# Tuning a minibinder against a SnoaL-like protein

The target was a SnoaL-like domain-containing protein from Alphaproteobacteria. Its binding site spanned strands, helices and loops, mixing nonpolar side chains with polar and charged ones.

Target sequence: MADLETRIARLEAESEIRKLKARYLNACDAKDVEAIRACFTPDAELDYQPVGKFGPDGLIEAFTQIAVNSPIVDVHQIHNGEIEIVDADTATARWSLGFSTYDPRAGSFRLIGSFYHDEYVRTPEGWRVSKSTHEPRTIVDGTIGEGGVSARSILG

Starting minibinder, 88 residues: GELDRRILKAFLKLVRAAAEFVPVKYKIGDANHPRVVALEDEVRRLAQALLDESEKTTAPRFDLIRKILRQALAEGKYEFLFILFGGV

Structure prediction before any mutation:
């Protein structure tokens, strides 16, 4: 049985990792590219479907080109976090994502239900994401127009 | 790898082109207007180019982008390509 200090350290790590994941998603919704980058190790490996594999530089390039200078509205809602503290400096987690986005210029929207599979490392400056896989499970695309809402399944 | 980088670059070109096309199409409201036609042709070309790059591999991580691009090209509907990056 782990001693009290070890048990508290694990709970604190879990709390910090939950805060880190929320901070990343809030930064995405806010289109705050510097806050997004700060969530990752410099050499983090991202495998984000449908786009593919890239590092933090690729992620920031995509947000800058797609979201920062456009009126799109994103909301990321994270749920069902299962965090495993592997040792003092490493952890993994699995999360469910509920995501919605809307482009007011075309009246188009997308709803995504997905999983994240994350790896984390503790650095001198705190916990950071070192690997993240985004796996979409459901995707619904739609438009809002004169006839109301039309939508279709892209995945699921 | 090198293919992943090429696909990301092609993806970003497509999304930027769609981001220009969609507002112009809706503001003008005439699908036959020369500017709308030109922008749509560029989006179609870039969508096909990205599909071609993604078809150079059978890696499962590109199954979804291939499916999405095939649907868009078959239907001639490109507004969803602008928000394709969502959910990351």
């Amino acid at each position: 049985m782990a001693d009290l200090e070890t048990r508290i350290a694990r709970l604190e790590a879990e709390s910090e990792i939950r805060k880190l994941k929320a901070r990343y998603l809030n930064a995405c919704d806010a289109k705050d590219v510097e806050a997004i980058r700060a969530c990752f190790t410099p050499d983090a490996e991202l495998d984000y479907q449908p786009v593919g594999k890239f590092g933090p530089d690729g992620l920031i390039e995509a947000f800058t080109q797609i979201a920062v200078n456009s009126p799109i509205v994103d909301v990321h809602q994270i749920h069902n976090g299962e965090i495993e503290i592997v040792d003092a400096d490493t952890a993994t987690a699995r999360w469910s994502l509920g995501f919605s986005t809307y482009d007011p210029r075309a009246g188009s929207f997308r709803l995504i239900g997905s999983f994240y599979h994350d790896e984390y490392v503790r650095t001198p400056e705190g916990w950071r994401v070192s690997k993240s896989t985004h796996e979409p499970r459901t995707i619904v695309d739609g438009t809002i127009g004169e006839g109301g809402v039309s939508a279709r399944s892209i995945l699921g | 790898g090198e293919l992943d980088r090429r696909i990301l670059k092609a993806f970003l070109k497509l999304v930027r082109a769609a981001a220009e096309f969609v507002p112009v199409k809706y503001k003008i409201g005439d699908a036959n207007h020369p500017r709308v036609v030109a922008l749509e042709d560029e989006v179609r070309r870039l969508a096909q180019a990205l599909l071609d790059e993604s078809e150079k591999t059978t890696a499962p991580r590109f199954d979804l982008i291939r499916k999405i691009l095939r649907q868009a090209l078959a239907e001639g509907k490109y507004e969803f390509l602008f928000i394709l990056f969502g959910g990351v």

Every structure and outcome here was computed, and none was measured in an experiment. Each trial altered the running best and was compared with it.

## 1. Val88→Leu

Swapping binder Val88 for leucine left predicted binding about the same. The backbone still hydrogen-bonded to target Tyr24 and Tyr116, while the side chain stayed against target Tyr48 and traded Phe63 for Leu59 and His134. Valine was retained.

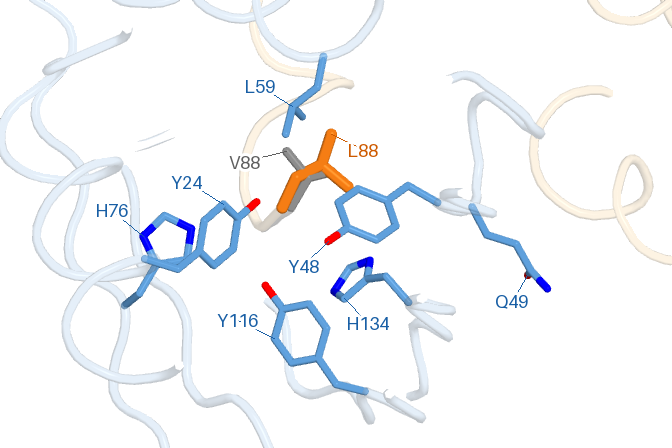
Val88→Leu, with the old side chain gray, the new one orange, and target residues including Tyr24, Tyr48 and Tyr116 blue. Throughout, dashed lines are the polar contacts of just the one model drawn; the text goes by what most predictions agree on, which may be fewer bonds.

## 2. Leu12→Arg/Gly87→Phe

With Leu12→Arg/Gly87→Phe, predicted binding was far weaker, and the pair was dropped. Binder Leu12 had rested against target Glu61 and Ala62, and the Gly87 backbone had hydrogen-bonded to target His134. The variant could not be placed reliably, and neither swap could be blamed individually.

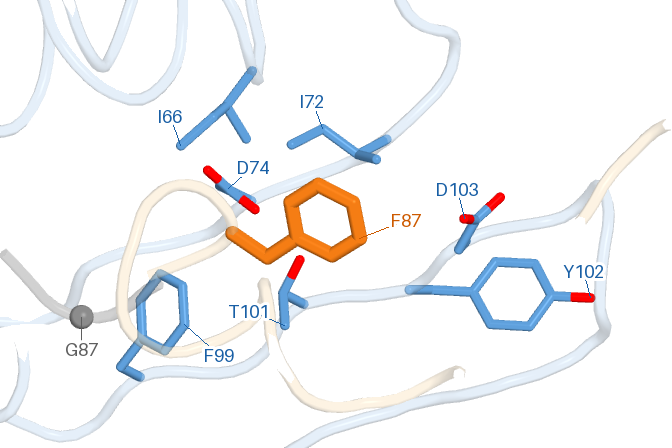
Gly87→Phe, overlaid on the earlier design's pose, near target Ile72, Phe99 and Thr101.

## 3. Leu64→Glu

Leu64→Glu made predicted binding far weaker. Binder Leu64, in helix 3, had nestled among target Pro50, Pro136, Ile139 and Leu155. No dependable model of the complex emerged, but burying a charge in that greasy patch would probably be costly. Leucine stayed.

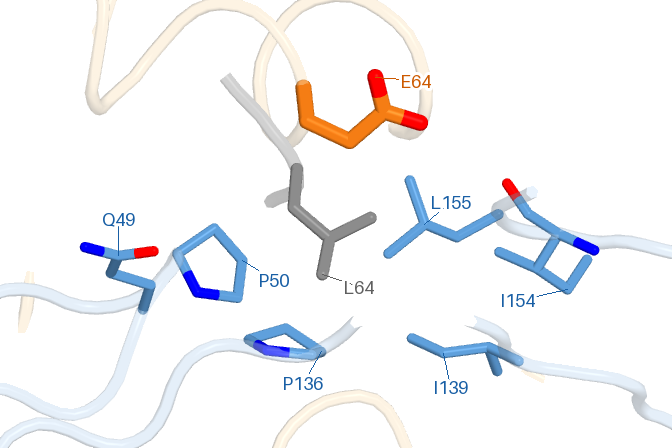
Leu64→Glu amid target Pro50, Pro136, Ile139 and Leu155.

## 4. Ile65→Gln

Predicted binding grew stronger with Ile65→Gln, which entered the running best. Glutamine preserved isoleucine's contact with target Pro50 and added hydrogen bonds to the backbone of Pro50 and Val51. An amide suits exposed backbone, though removing a beta-branched residue may also have helped the binder's helix.

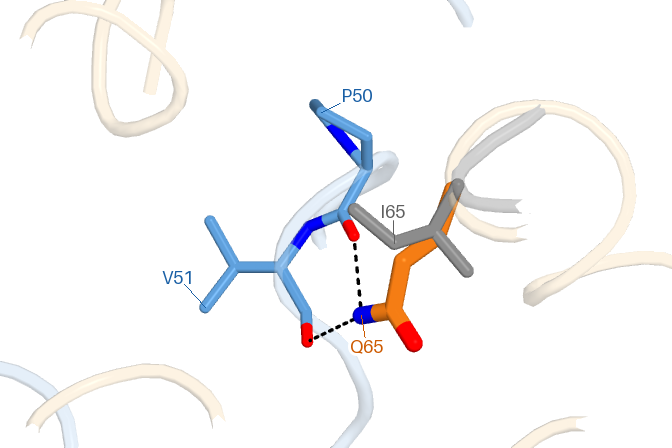
Ile65→Gln beside target Pro50 and Val51.

## 5. Leu64→Trp/Gly87→Tyr

Leu64→Trp/Gly87→Tyr gave much weaker predicted binding and was discarded. Large rings replaced the binder leucine in the target's nonpolar patch and the glycine by target His134. Crowding at either spot was plausible, but there was no trustworthy pose to confirm it.

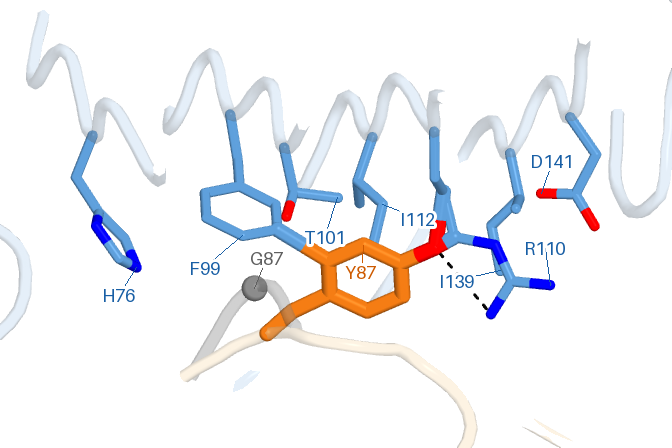
Gly87→Tyr near target His76, Phe99 and Ile112.

## 6. Glu75→Leu

After Glu75→Leu, predicted binding was weaker. Binder Glu75 had formed a salt bridge with target Arg152, which leucine only grazed. Losing the charge pair was the likely cost, and glutamate remained.

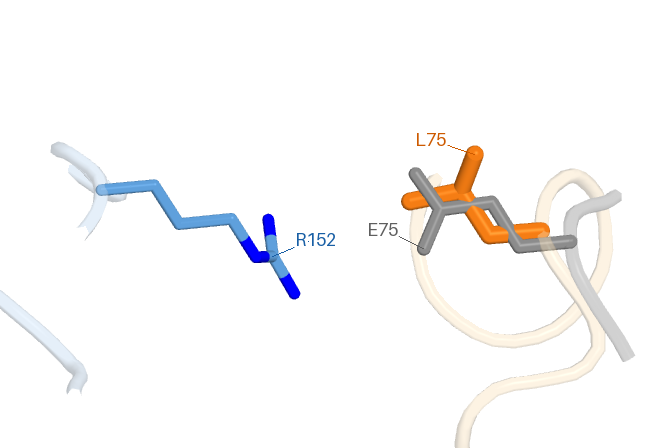
Glu75→Leu opposite target Arg152.

## 7. Ile83→Ser

Ile83→Ser strengthened predicted binding and was carried forward. In binder helix 4, isoleucine had leaned on target Thr101 and Arg110. Serine hydrogen-bonded to that arginine through both side chain and backbone, and the backbones of binder Phe80 and Gly87 gained bonds to target Arg110 and Tyr116, respectively. A small polar residue seemed to fit better beside the charge.

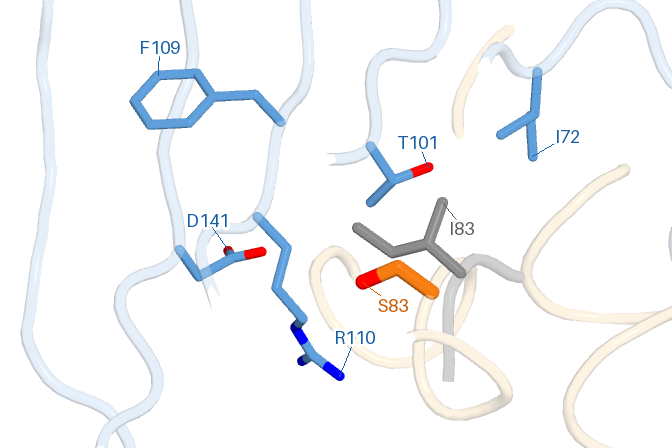
Ile83→Ser with target Thr101 and Arg110.

## 8. Gln65→Leu

Gln65→Leu made no real difference to predicted binding, so glutamine stayed. Leucine still touched target Pro50 but gave up the hydrogen bonds to the target backbone. Those bonds therefore looked dispensable, and the earlier gain may have reflected how glutamine and leucine both suit a helix better than isoleucine.

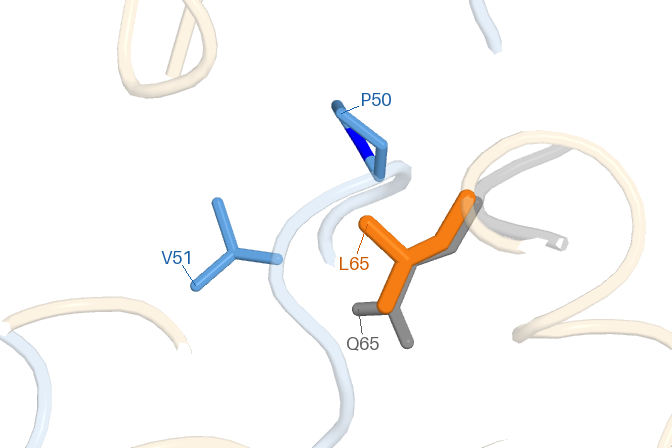
Gln65→Leu next to target Pro50 and Val51.

## 9. Leu12→Ile

Stronger predicted binding followed Leu12→Ile, giving a new running best. This helix 1 residue held on to target Glu61, Ala62 and Ile66 and now reached Gln65, suggesting a closer fit to the target helix. Binder Arg16 also gained a hydrogen bond to the target's Gln65 backbone, and binder Arg61 a salt bridge with target Asp47.

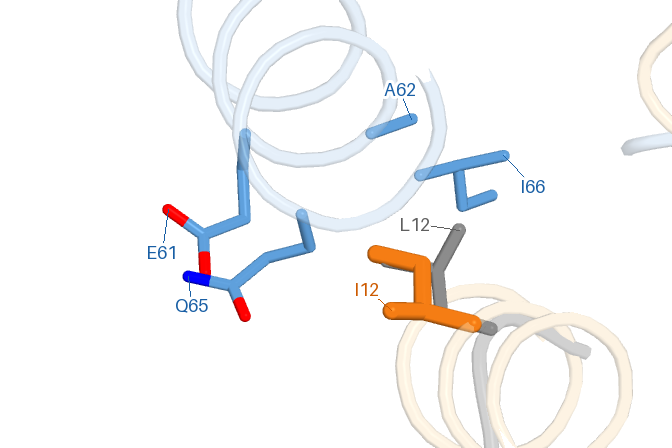
Leu12→Ile against target Glu61, Ala62, Gln65 and Ile66.

## 10. Pro23→Asp

Predicted binding held steady with Pro23→Asp, and the running best was unchanged. Proline's contact with target Arg105 became a salt bridge, and binder Tyr26 gained a hydrogen bond to that arginine's backbone. Competition from water may have cancelled the benefit.

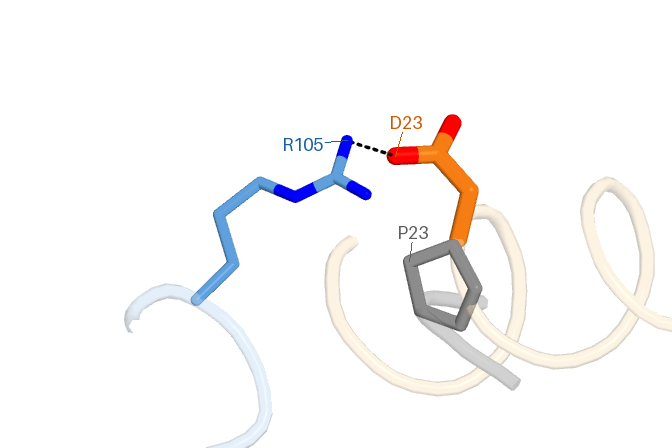
Pro23→Asp facing target Arg105.

## 11. Phe80→Gln/Phe85→Val

Phe80→Gln/Phe85→Val sharply weakened predicted binding and was rejected. Binder position 80 still met target Asp141, but Val85 lost target Ala62 and Phe63, keeping Val51 and Ile66. The salt bridge to target Asp47 also vanished. Thinner nonpolar packing was a possible cause, though the swaps' effects could not be separated.

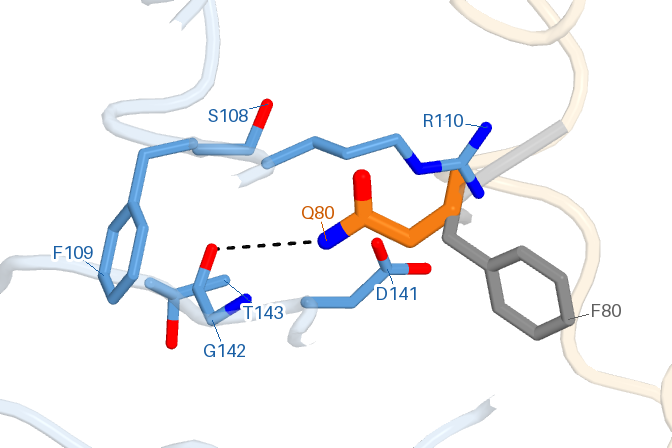
Phe80→Gln near target Arg110, Asp141 and Thr143.

## 12. Phe82→Tyr

Phe82→Tyr left predicted binding essentially level and was not kept. The ring remained against target Ile72 and Ser108, losing Asp103 while gaining a hydrogen bond to Ser108. The exchange apparently offered no net advantage.

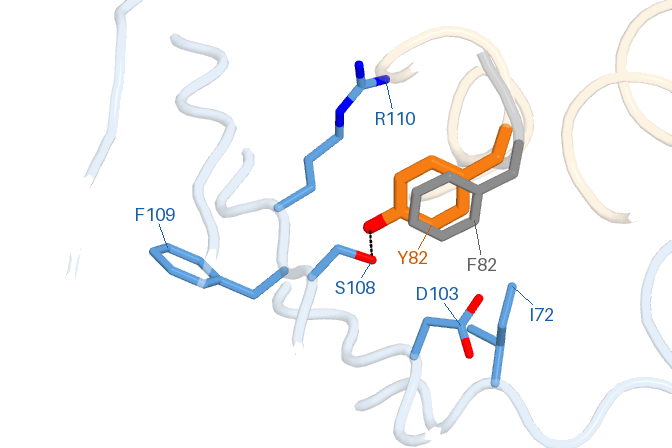
Phe82→Tyr among target Ile72, Asp103 and Ser108.

## 13. Phe85→Thr

Predicted binding was weaker with Phe85→Thr, so phenylalanine stayed. From the binder's terminal loop, its ring had reached target Val51, Ala62, Phe63 and Ile66, whereas threonine reached only Ile66. This nonpolar surface appeared to need a larger, greasier partner.

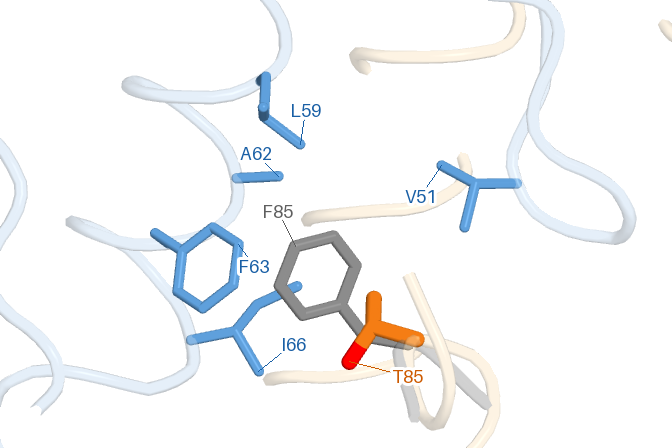
Phe85→Thr with target Val51, Ala62, Phe63 and Ile66.

## 14. Leu8→Tyr

Leu8→Tyr produced far weaker predicted binding and was set aside. Tyrosine kept leucine's contacts with target Phe54 and Gly58, added Val51 and hydrogen-bonded to the Gly58 backbone. However, binder Ile12, Arg61 and Phe85 lost their respective interactions with target Glu61, Asp47 and Val51. The bigger ring probably disturbed the surrounding fit.

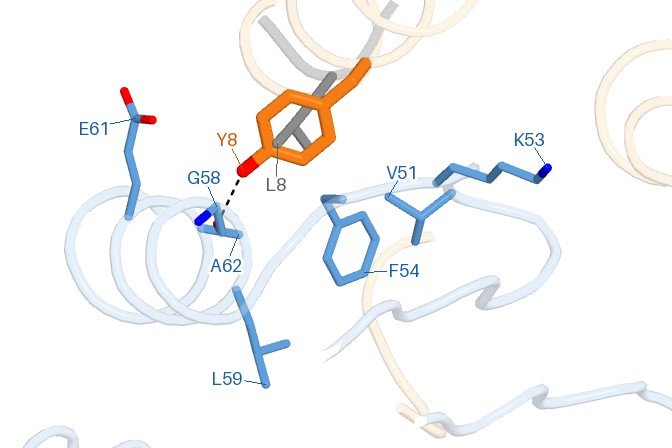
Leu8→Tyr beside target Val51, Phe54 and Gly58.

## 15. Pro23→Asp/Phe82→Ala

Together, Pro23→Asp/Phe82→Ala made predicted binding stronger, and both joined the running best. Asp23 touched target Arg105, as proline had, while Ala82 only brushed target Ile72, Asp103 and Arg105. Binder Val22 and Tyr26 gained contact with target Arg105, and binder Phe11 with target Ile66, although binder Ser83 lost its hold on target Arg110.

Since Pro23→Asp alone had been neutral, the gain pointed to Ala82, by itself or with Asp23. Removing the ring may have let helix 1 settle closer.

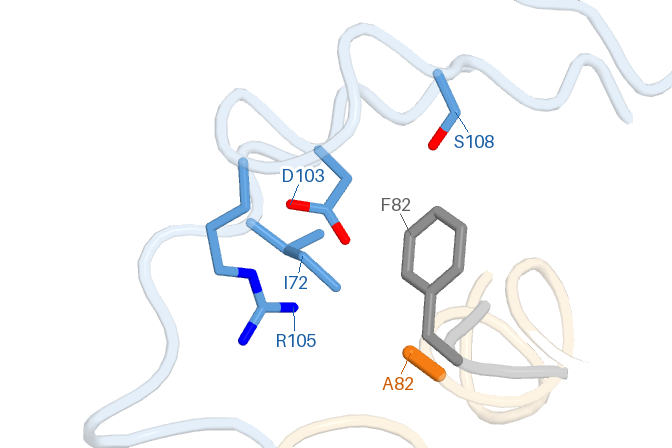
Phe82→Ala near target Ile72, Asp103, Arg105 and Ser108.

## 16. Asp4→Lys

Asp4→Lys had no appreciable effect on predicted binding and was not adopted. Binder Asp4 had scarcely reached target Lys53. Lysine made fuller contact, with no evident penalty for the like charges.

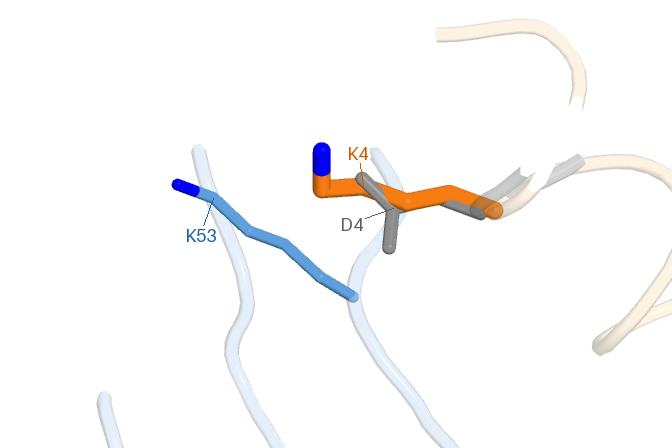
Asp4→Lys alongside target Lys53.

## 17. Asp4→Leu

With Asp4→Leu, predicted binding was again about the same, and aspartate stayed. Leucine also lay against target Lys53. Negative, positive and nonpolar residues had fared alike, suggesting that this binder position contributed little.

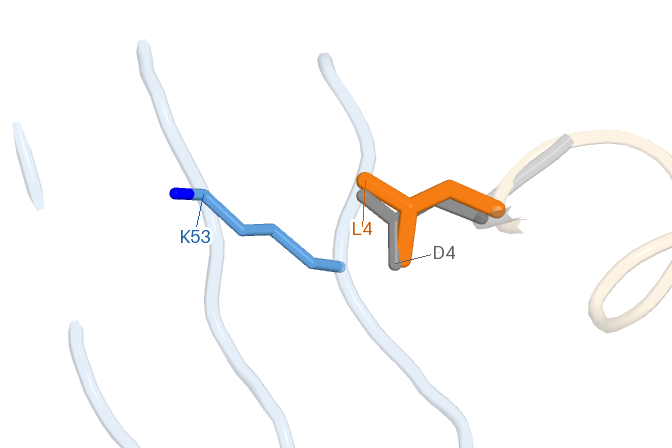
Asp4→Leu by target Lys53.

## 18. Leu84→Met

Leu84→Met left predicted binding much as it was, so leucine remained. Both flexible methionine and branched leucine rested on target Pro50. Binder Ile68 gained contact there too, perhaps offsetting lost hydrogen bonds to target Arg105 and Ile154.

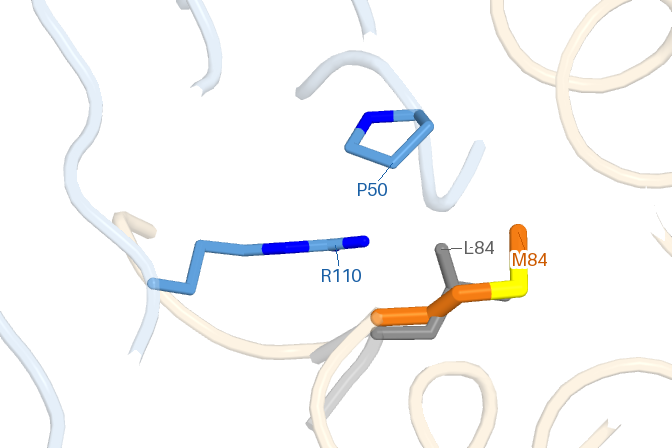
Leu84→Met with target Pro50 and Arg110.

## The overall best

The best design carried Leu12→Ile/Pro23→Asp/Ile65→Gln/Phe82→Ala/Ile83→Ser. Its predicted binding was far stronger than the starting design's, and its interface was modelled with confidence.

Final sequence: GELDRRILKAFIKLVRAAAEFVDVKYKIGDANHPRVVALEDEVRRLAQALLDESEKTTAPRFDLQRKILRQALAEGKYEFLASLFGGV

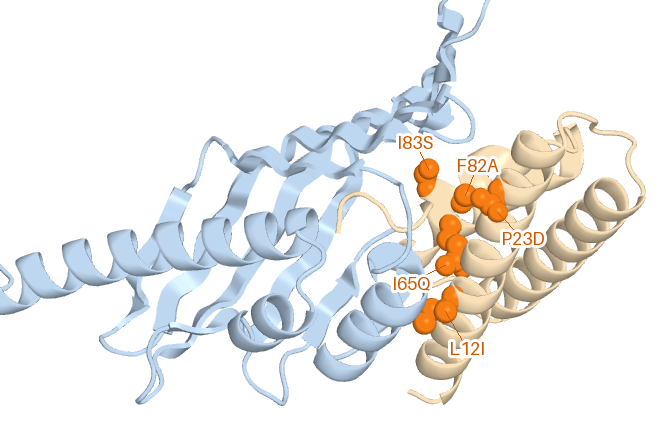
The final complex, with the target pale blue, the binder pale orange and side chains that differ from the start as orange spheres.

## What this target wants from a binder

The predictions favored well-sized nonpolar side chains at the heart of the interface: binder Leu64 against target Pro50, Pro136, Ile139 and Leu155, binder Phe85 against target Val51, Ala62, Phe63 and Ile66, and Leu8 and Ile12 along binder helix 1. Around these, they favored an acid at binder position 75 facing target Arg152, glutamine or leucine at binder position 65, and small residues at 82 and 83, with Ala82 tested only alongside Asp23. The backbone of binder Gly87 and Val88 supplied further hydrogen bonds, while positions 4, 84 and 88 tolerated the swaps tried.

The predictions argued against an acid at binder position 64, a bulky ring at 8, a small polar residue at 85 and losing the charge at 75. Aromatic replacements for Gly87 were also suspect, although each came with another swap. Extra hydrogen bonds did not reliably strengthen predicted binding, and overall fit appeared to matter more.